# Substitutions in a minibinder against a DUF7736 domain-containing protein

A methionine in a loop, followed closely by a run of acidic residues, marked the site on the target, a DUF7736 domain-containing protein. The rest of the site was mostly helical, and the binder facing it was a 75-residue miniprotein with four helices.

Target sequence: MTKREAAVLEIYTGTVMLEEDDRKYTQQYIEKLLGRSFSYVELLNENFTAELKERAKPDFLEICRNATDD

Starting binder sequence: DSFRRFVRAARRGNPEEARRNFVRFAREVGARSSSRRSRRSFRRRVRGGDLETAFERFLAAVDEFAEDEDELESQ

Backbone model:
């Protein structure tokens, strides 16, 4: 499993997957989902994190599909 | 690959197997992605600090995936 995949899992499940040195993968993924940069303060907003989860769902399903296909 | 086996066990409705493979998956992630600092920080964080909670979240997410796939396949 790649660090990019771990970032997807982290966003979708709400479970910490990446250590401090790898936070950039999660940040880059969030920026990709939003199409813009974001403030750390926004992560405290439950509506913001719920939107991130919804946008991450297709990527999460792809990871699960790839895991079961072979 | 422990994540693959976890997903398959969850889809089969075998929670004991799913739990076993999830524990292996979590250990693999910790060995590759976690540092000693990350393990110490884990005890300080309230969010997601418990393997049982993480298992439940992942299982719920995979059940959502399995239901979507089964609807497409079964009919």
């Amino acid at each position: 499993m790649t660090k990019r995949e771990a970032a997807v899992l982290e966003i979708y499940t709400g479970t910490v997957m990446l250590e401090e040195d790898d936070r950039k993968y999660t940040q880059q993924y969030i920026e990709k989902l939003l199409g813009r940069s974001f403030s750390y303060v926004e992560l405290l907003n439950e509506n913001f994190t719920a939107e991130l989860k919804e946008r991450a769902k297709p990527d999460f399903l792809e990871i699960c599909r790839n895991a079961t296909d072979d | 690959d422990s994540f693959r086996r976890f997903v398959r066990a969850a889809r089969r409705g075998n929670p004991e197997e799913a739990r076993r493979n999830f524990v292996r998956f979590a250990r693999e992630v910790g060995a590759r992605s976690s540092s000693r600092r990350s393990r110490r920080s884990f005890r300080r964080r309230v969010r997601g600090g418990d393997l049982e909670t993480a298992f439940e979240r992942f299982l719920a997410a995979v059940d959502e995936f399995a239901e979507d796939e089964d609807e497409l396949e079964s009919q």

All interfaces were computer models, and the effects on binding were predicted from them rather than measured.

At the start, binder F25, V29 and F58 surrounded that methionine, target M17. Binder helices 1 and 4 lay against the target's helices, while the loop before helix 3 reached target E19. Each variant was compared with the parent sequence, meaning the best design up to that point. All substitutions were in the binder.

## S33Q

S33Q outperformed the starting design in silico and became the parent sequence. The loop serine had only grazed target E19, whereas glutamine hydrogen-bonded to the backbone of target M17 and E19. Binder R32 and S34 also gained hydrogen bonds, to target K3 and D22 respectively. The longer side chain probably spanned a gap that serine could not, settling the surrounding loop.

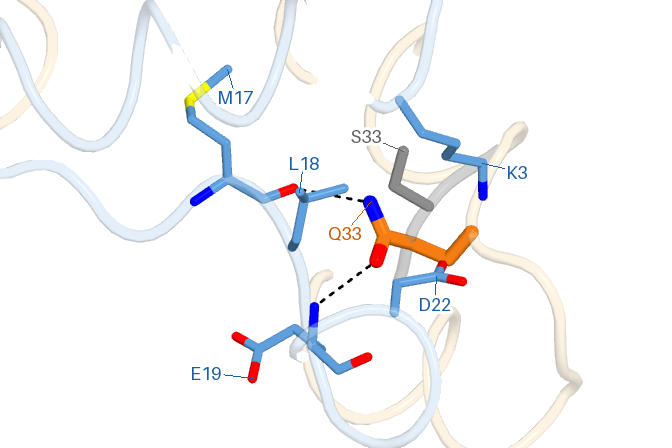
S33Q, with the old side chain in gray, the new one in orange, and target residues including M17, E19 and D22 in blue. These views use one predicted model apiece and draw its polar contacts as dashes; the description keeps to bonds found in a majority of the models.

## F65Y

F65Y, in helix 4, outperformed its parent and was kept. The ring still lay against target L61, C64 and R65, and its new hydroxyl hydrogen-bonded to target T68. Adding a polar contact while preserving the packing apparently outweighed the loss of a hydrogen bond from binder S38 to the target E19 backbone.

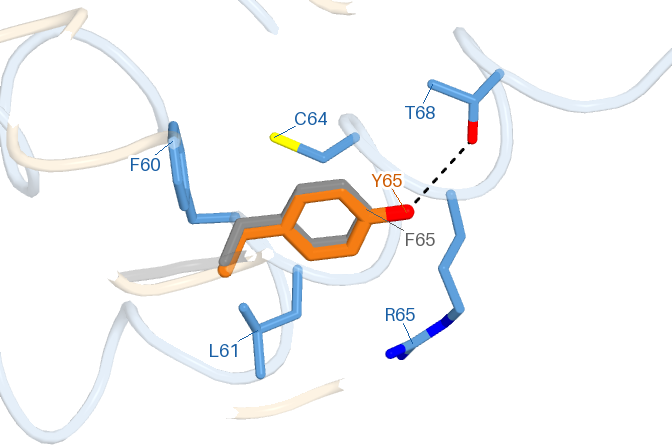
F65Y beside target L61, C64, R65 and T68.

## R8N/E69W

The R8N/E69W variant underperformed in silico and was dropped. In helix 1, R8 had formed a salt bridge with target D70, while asparagine merely brushed target T68. In helix 4, tryptophan touched target R65 as E69 had, but could not pair with its charge. Either lost salt bridge may have mattered.

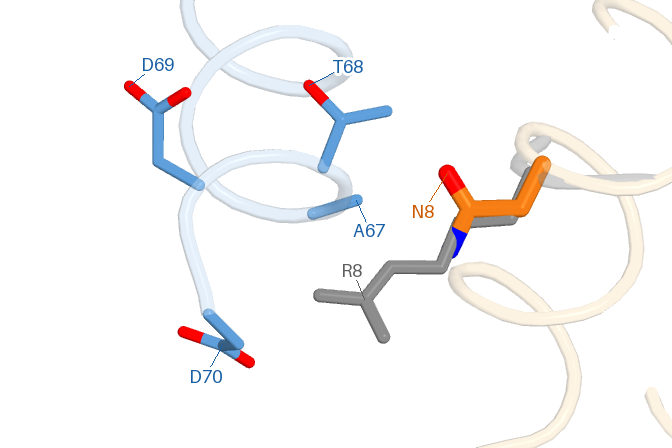
R8N near target T68 and D70.

## Q33L/R37E

Together, Q33L/R37E underperformed by a wide margin. The leucine side chain could not make glutamine's hydrogen bonds to the backbone of target M17 and E19. In helix 3, R37E replaced a salt bridge to target E20 with a like charge. Both changes were plausibly harmful, and the parent sequence stood.

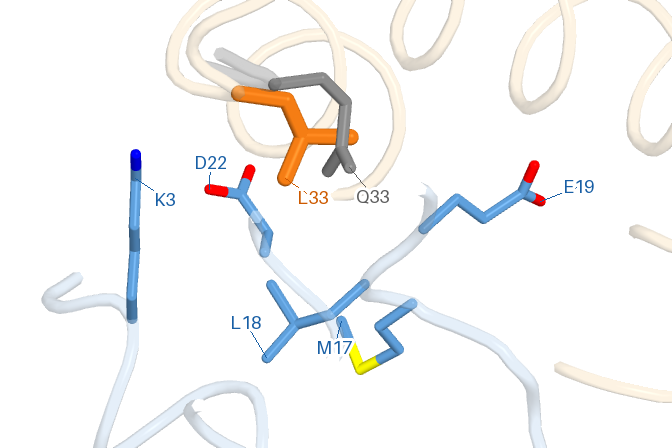
Q33L beside target M17, L18, E19 and D22.

## S41R/D68Y

S41R/D68Y outperformed the parent sequence in silico, and both substitutions were carried forward. In helix 3, serine's hydrogen bond to target E19 gave way to arginine salt bridges with target E19 and E20, a natural match for this acidic stretch. In helix 4, position 68 traded a salt bridge with target K57 for packing against target L61. Their contributions could not be separated.

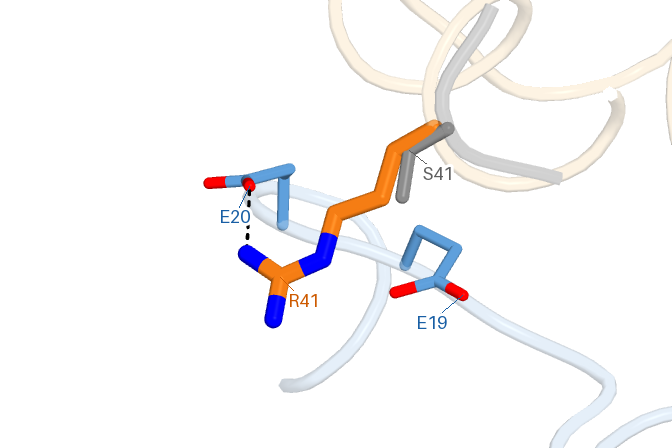
S41R facing target E19 and E20.

## Q33S

The reversion Q33S greatly underperformed and was discarded. Serine held no consistent contact with the target, so the hydrogen bonds to the backbone of target M17 and E19 vanished, as did the one from the binder S34 backbone to target D22. This single substitution supported the idea that glutamine anchored the loop.

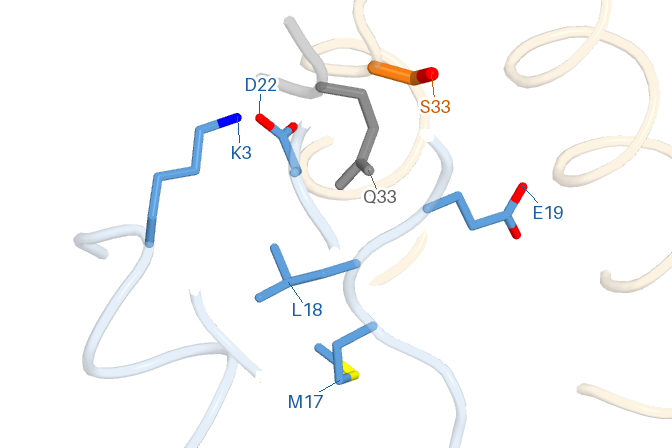
Q33S with target M17, E19 and D22.

## Y68H/D70A

With Y68H/D70A, both in helix 4, the variant outperformed its parent and replaced it. Histidine rested against target L61 just as tyrosine had, and binder position 70 had no lasting contact before or after. Binder Q33 gained packing against target E19, and binder E64 against target Y12, but the contacts at the substituted positions did not explain the gain.

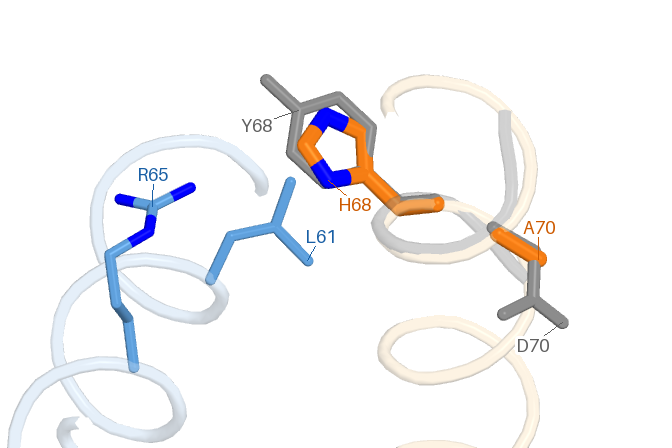
Y68H/D70A with target L61 and R65.

## F58L

On its own, F58L underperformed severely in silico and was not kept. From helix 4, phenylalanine had nestled among target L9, T13, T15 and M17, whereas leucine only skimmed target T13 and F60. Binder F25 also lost contact with target M17. Hydrophobicity alone seemed insufficient here, probably because the space called for a large, flat ring.

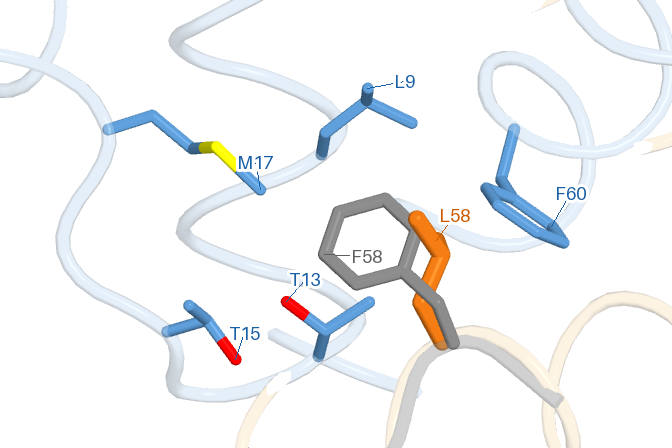
F58L among target L9, T13, T15, M17 and F60.

## R11K/S35E

R11K/S35E underperformed heavily, leaving the parent sequence unchanged. In helix 1, lysine was as marginal to target T68 as arginine had been. In the loop, S35E removed a hydrogen bond to target D21, and binder R32 and Q33 lost hydrogen bonds too. A carboxylate beside the acidic stretch may have displaced the loop, although S35E was not tested alone.

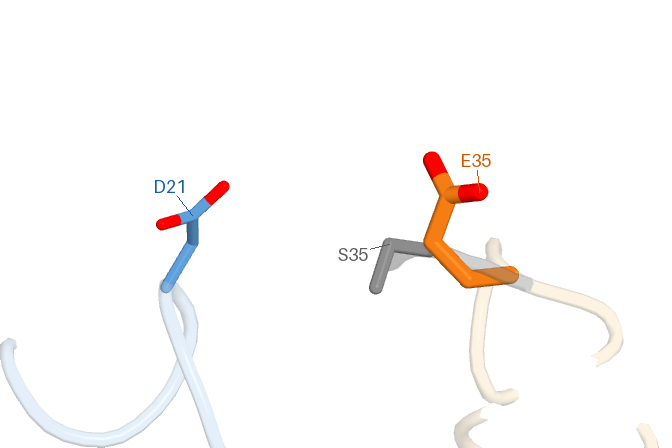
S35E near target D21.

## R8V/F58S

The pair R8V/F58S greatly underperformed in silico and was rejected. R8 had bonded to the backbone of target T68 and paired with target D70, while F58 had sat among target L9, T13, T15 and M17. The variant could not be placed reliably on the target, so its contacts were unknown. Given F58L, losing the ring was a likely contributor.

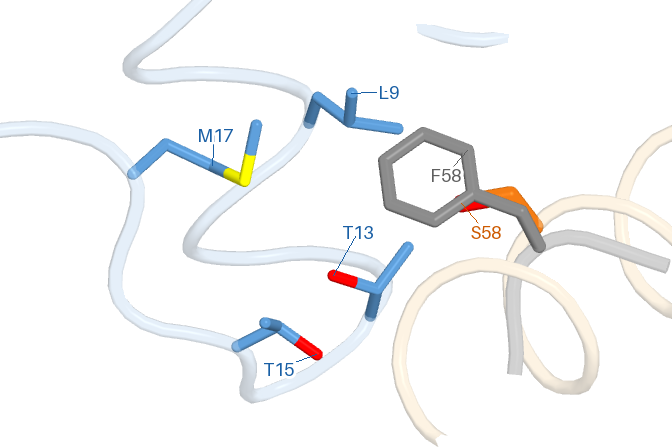
F58S with target L9, T13, T15 and M17.

## F3W/Y65T

F3W/Y65T also underperformed by a large margin and was dropped. In helix 1, F3 had fitted against target M1, L9, I63 and A67, while binder Y65 had covered target L61, C64 and R65 and bonded to target T68. No dependable model of the new complex emerged. Tryptophan may have been too bulky, threonine too small, or both.

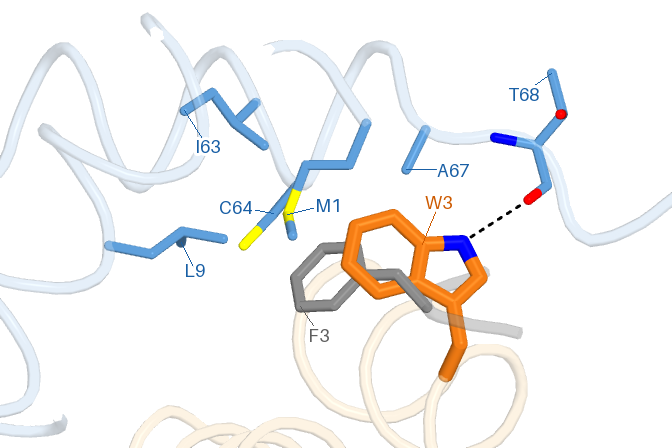
F3W among target M1, L9, I63 and A67.

## R11L/A61S

R11L/A61S roughly matched the parent sequence in silico and was not adopted. Position 11 stayed at the fringe of target T68. In helix 4, serine sat against target Y12 and F60 as alanine had, suggesting that another small side chain could fit there.

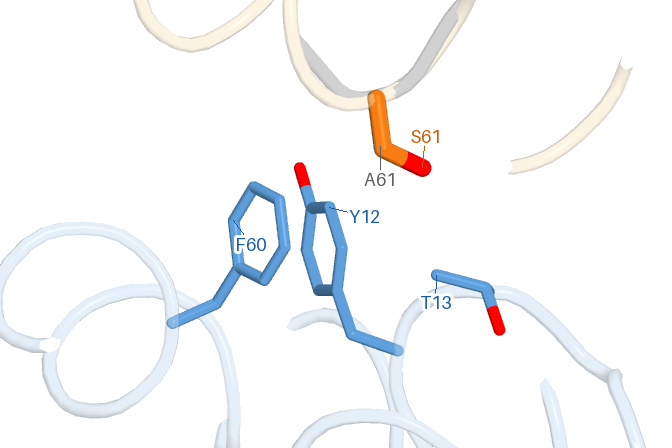
A61S beside target Y12, T13 and F60.

## G49P

The single substitution G49P underperformed sharply and was set aside. Neither residue made a stable contact with the target, yet binder R32, Q33 and S34 lost hydrogen bonds to target K3, M17 and D22, respectively. Proline restricts the backbone and lacks an amide hydrogen, so it may have distorted helix 4 and shifted the interface from a distance.

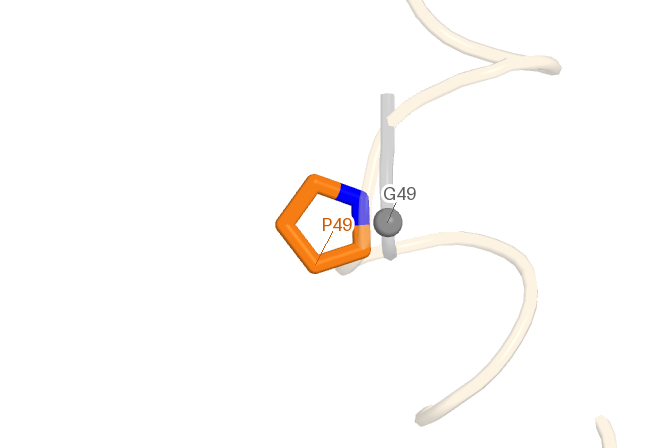
G49P, with no target residue close enough to be drawn.

## R41I/E69N

R41I/E69N underperformed, so the parent sequence was retained. Isoleucine still touched target E19 and E20 but could not form arginine's salt bridges. Binder E69 had by then only a glancing contact with target R65, which asparagine lost. The missing positive charge seemed the likelier cause, though it was not isolated.

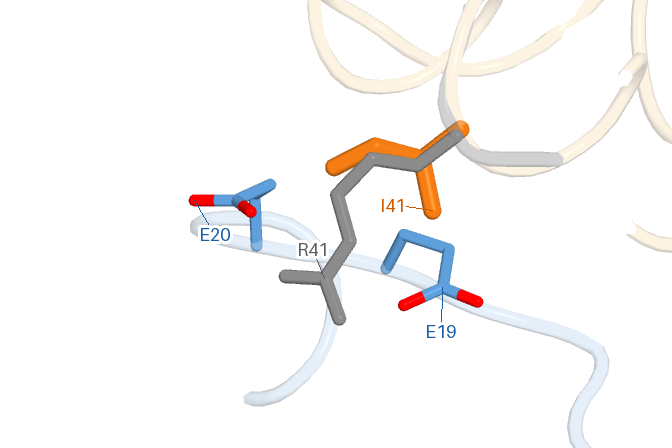
R41I facing target E19 and E20.

## V46M/D50V

V46M/D50V outperformed its parent in silico and became the new parent sequence. In the loop before helix 4, methionine lightly touched target T15 and V16, where valine had made no regular contact. Position 50, in helix 4, stayed off the interface. Binder R45 gained a hydrogen bond to the target V16 backbone, but binder S35 and S38 lost theirs to target D21, so the contacts gave no clear explanation.

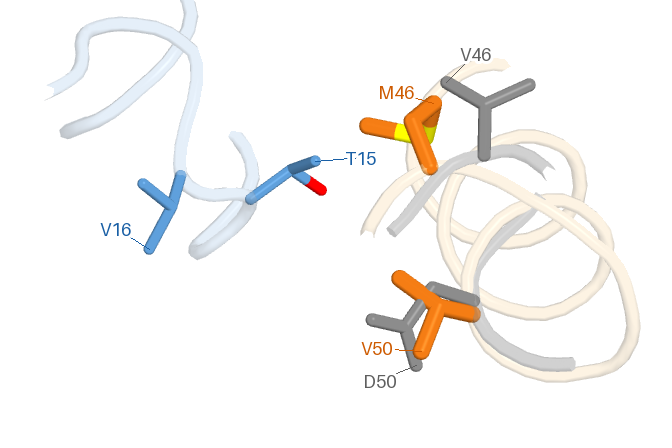
V46M/D50V with target T15 and V16.

## A61T

A61T underperformed and was not carried forward. Threonine kept alanine's contacts with target Y12 and F60, but nearby binder R57 no longer packed against target T13. Since serine had been tolerated alongside R11L, the branched shape of threonine was a more likely problem than its hydroxyl.

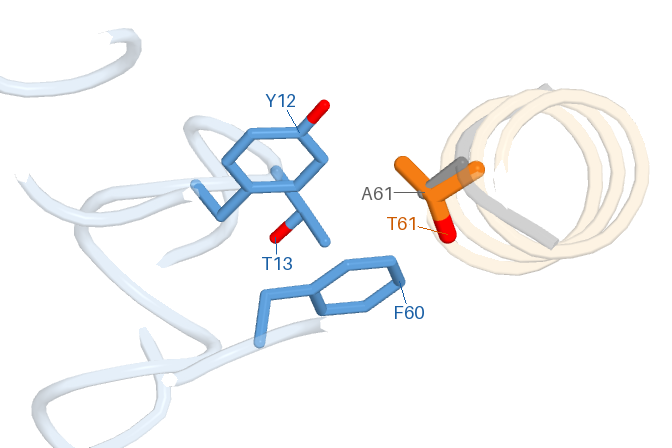
A61T beside target Y12, T13 and F60.

## F25R/E64Y

In silico, F25R/E64Y underperformed drastically and was discarded. In helix 2, F25 had lain against target M1 and M17. In helix 4, E64 had hydrogen-bonded to target Y12 and formed a salt bridge with target K53. The new arrangement was too uncertain to read, but placing a charge between methionines and removing an ion pair were both plausible costs.

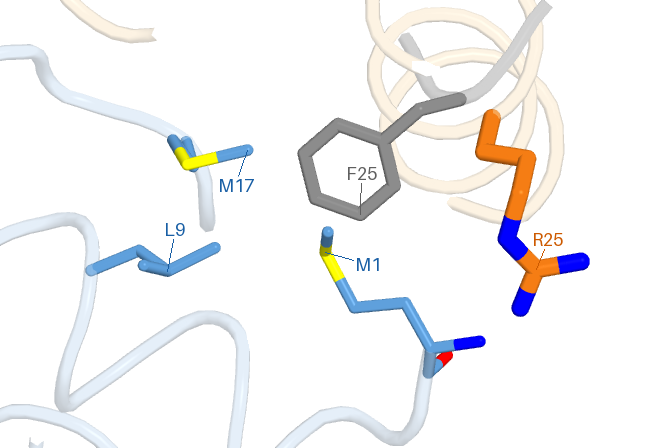
F25R near target M1, L9 and M17.

## R8H/R32W

R8H/R32W underperformed the parent sequence, which stayed in place. Histidine packed against target T68, which R8 had only brushed. In helix 2, R32 had hydrogen-bonded to target M1 and K3, whereas W32 bonded to the backbone of target V16 and M17 and leaned on that methionine. These new contacts may not have repaid the lost ones, but neither substitution could be singled out.

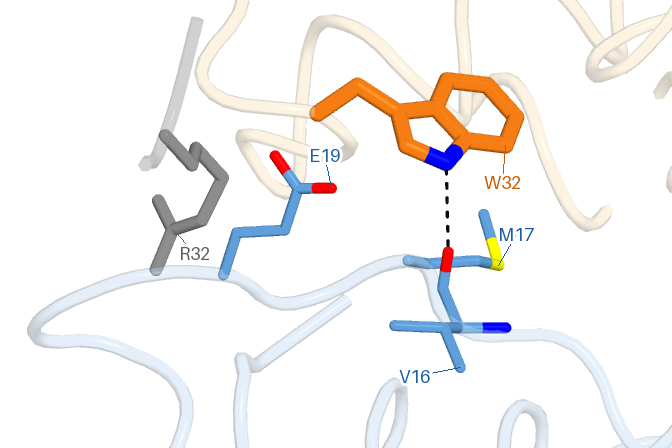
R32W near target V16, M17 and E19, with the old binder laid onto the new pose.

## The final design

The best design overall was the V46M/D50V variant, which carried S33Q/S41R/V46M/D50V/F65Y/D68H/D70A relative to the start and far outperformed it in silico.

Final binder sequence: DSFRRFVRAARRGNPEEARRNFVRFAREVGARQSSRRSRRRFRRRMRGGVLETAFERFLAAVDEYAEHEAELESQ

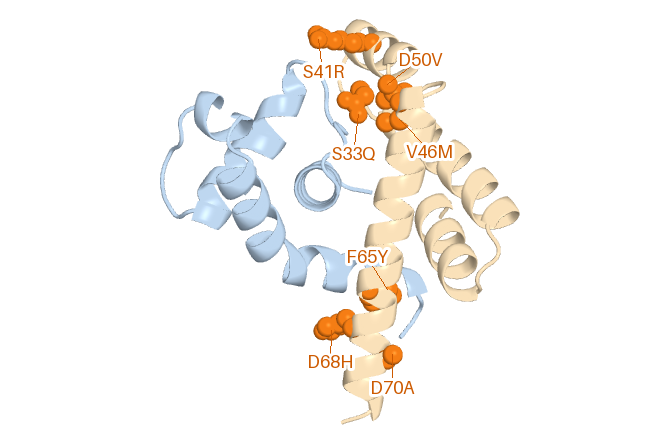
The whole final complex, with the target in pale blue, the binder in pale orange, and side chains that differ from the start as orange spheres.

## What this target wanted from a binder

The predictions favored a nonpolar cluster around target M17 and L9, built from binder F3, F25, V29, F42 and F58. The evidence was clearest at position 58, where even leucine could not replace the ring. Along binder helix 4, they favored a small residue at 61 and a tyrosine at 65 that could both pack and hydrogen-bond.

At the target's loop, the predictions favored glutamine at binder position 33 to reach the backbone. Arginines at binder positions 37 and 41 complemented target E19 and E20, though their support came from paired substitutions.

The predictions argued against shrinking binder F58, replacing Q33 with a short or nonpolar residue, and placing threonine at 61 or proline at 49. Less directly, they also disfavored acidic residues at binder positions 35 and 37, a charge at 25, and tryptophan at 3 or 32.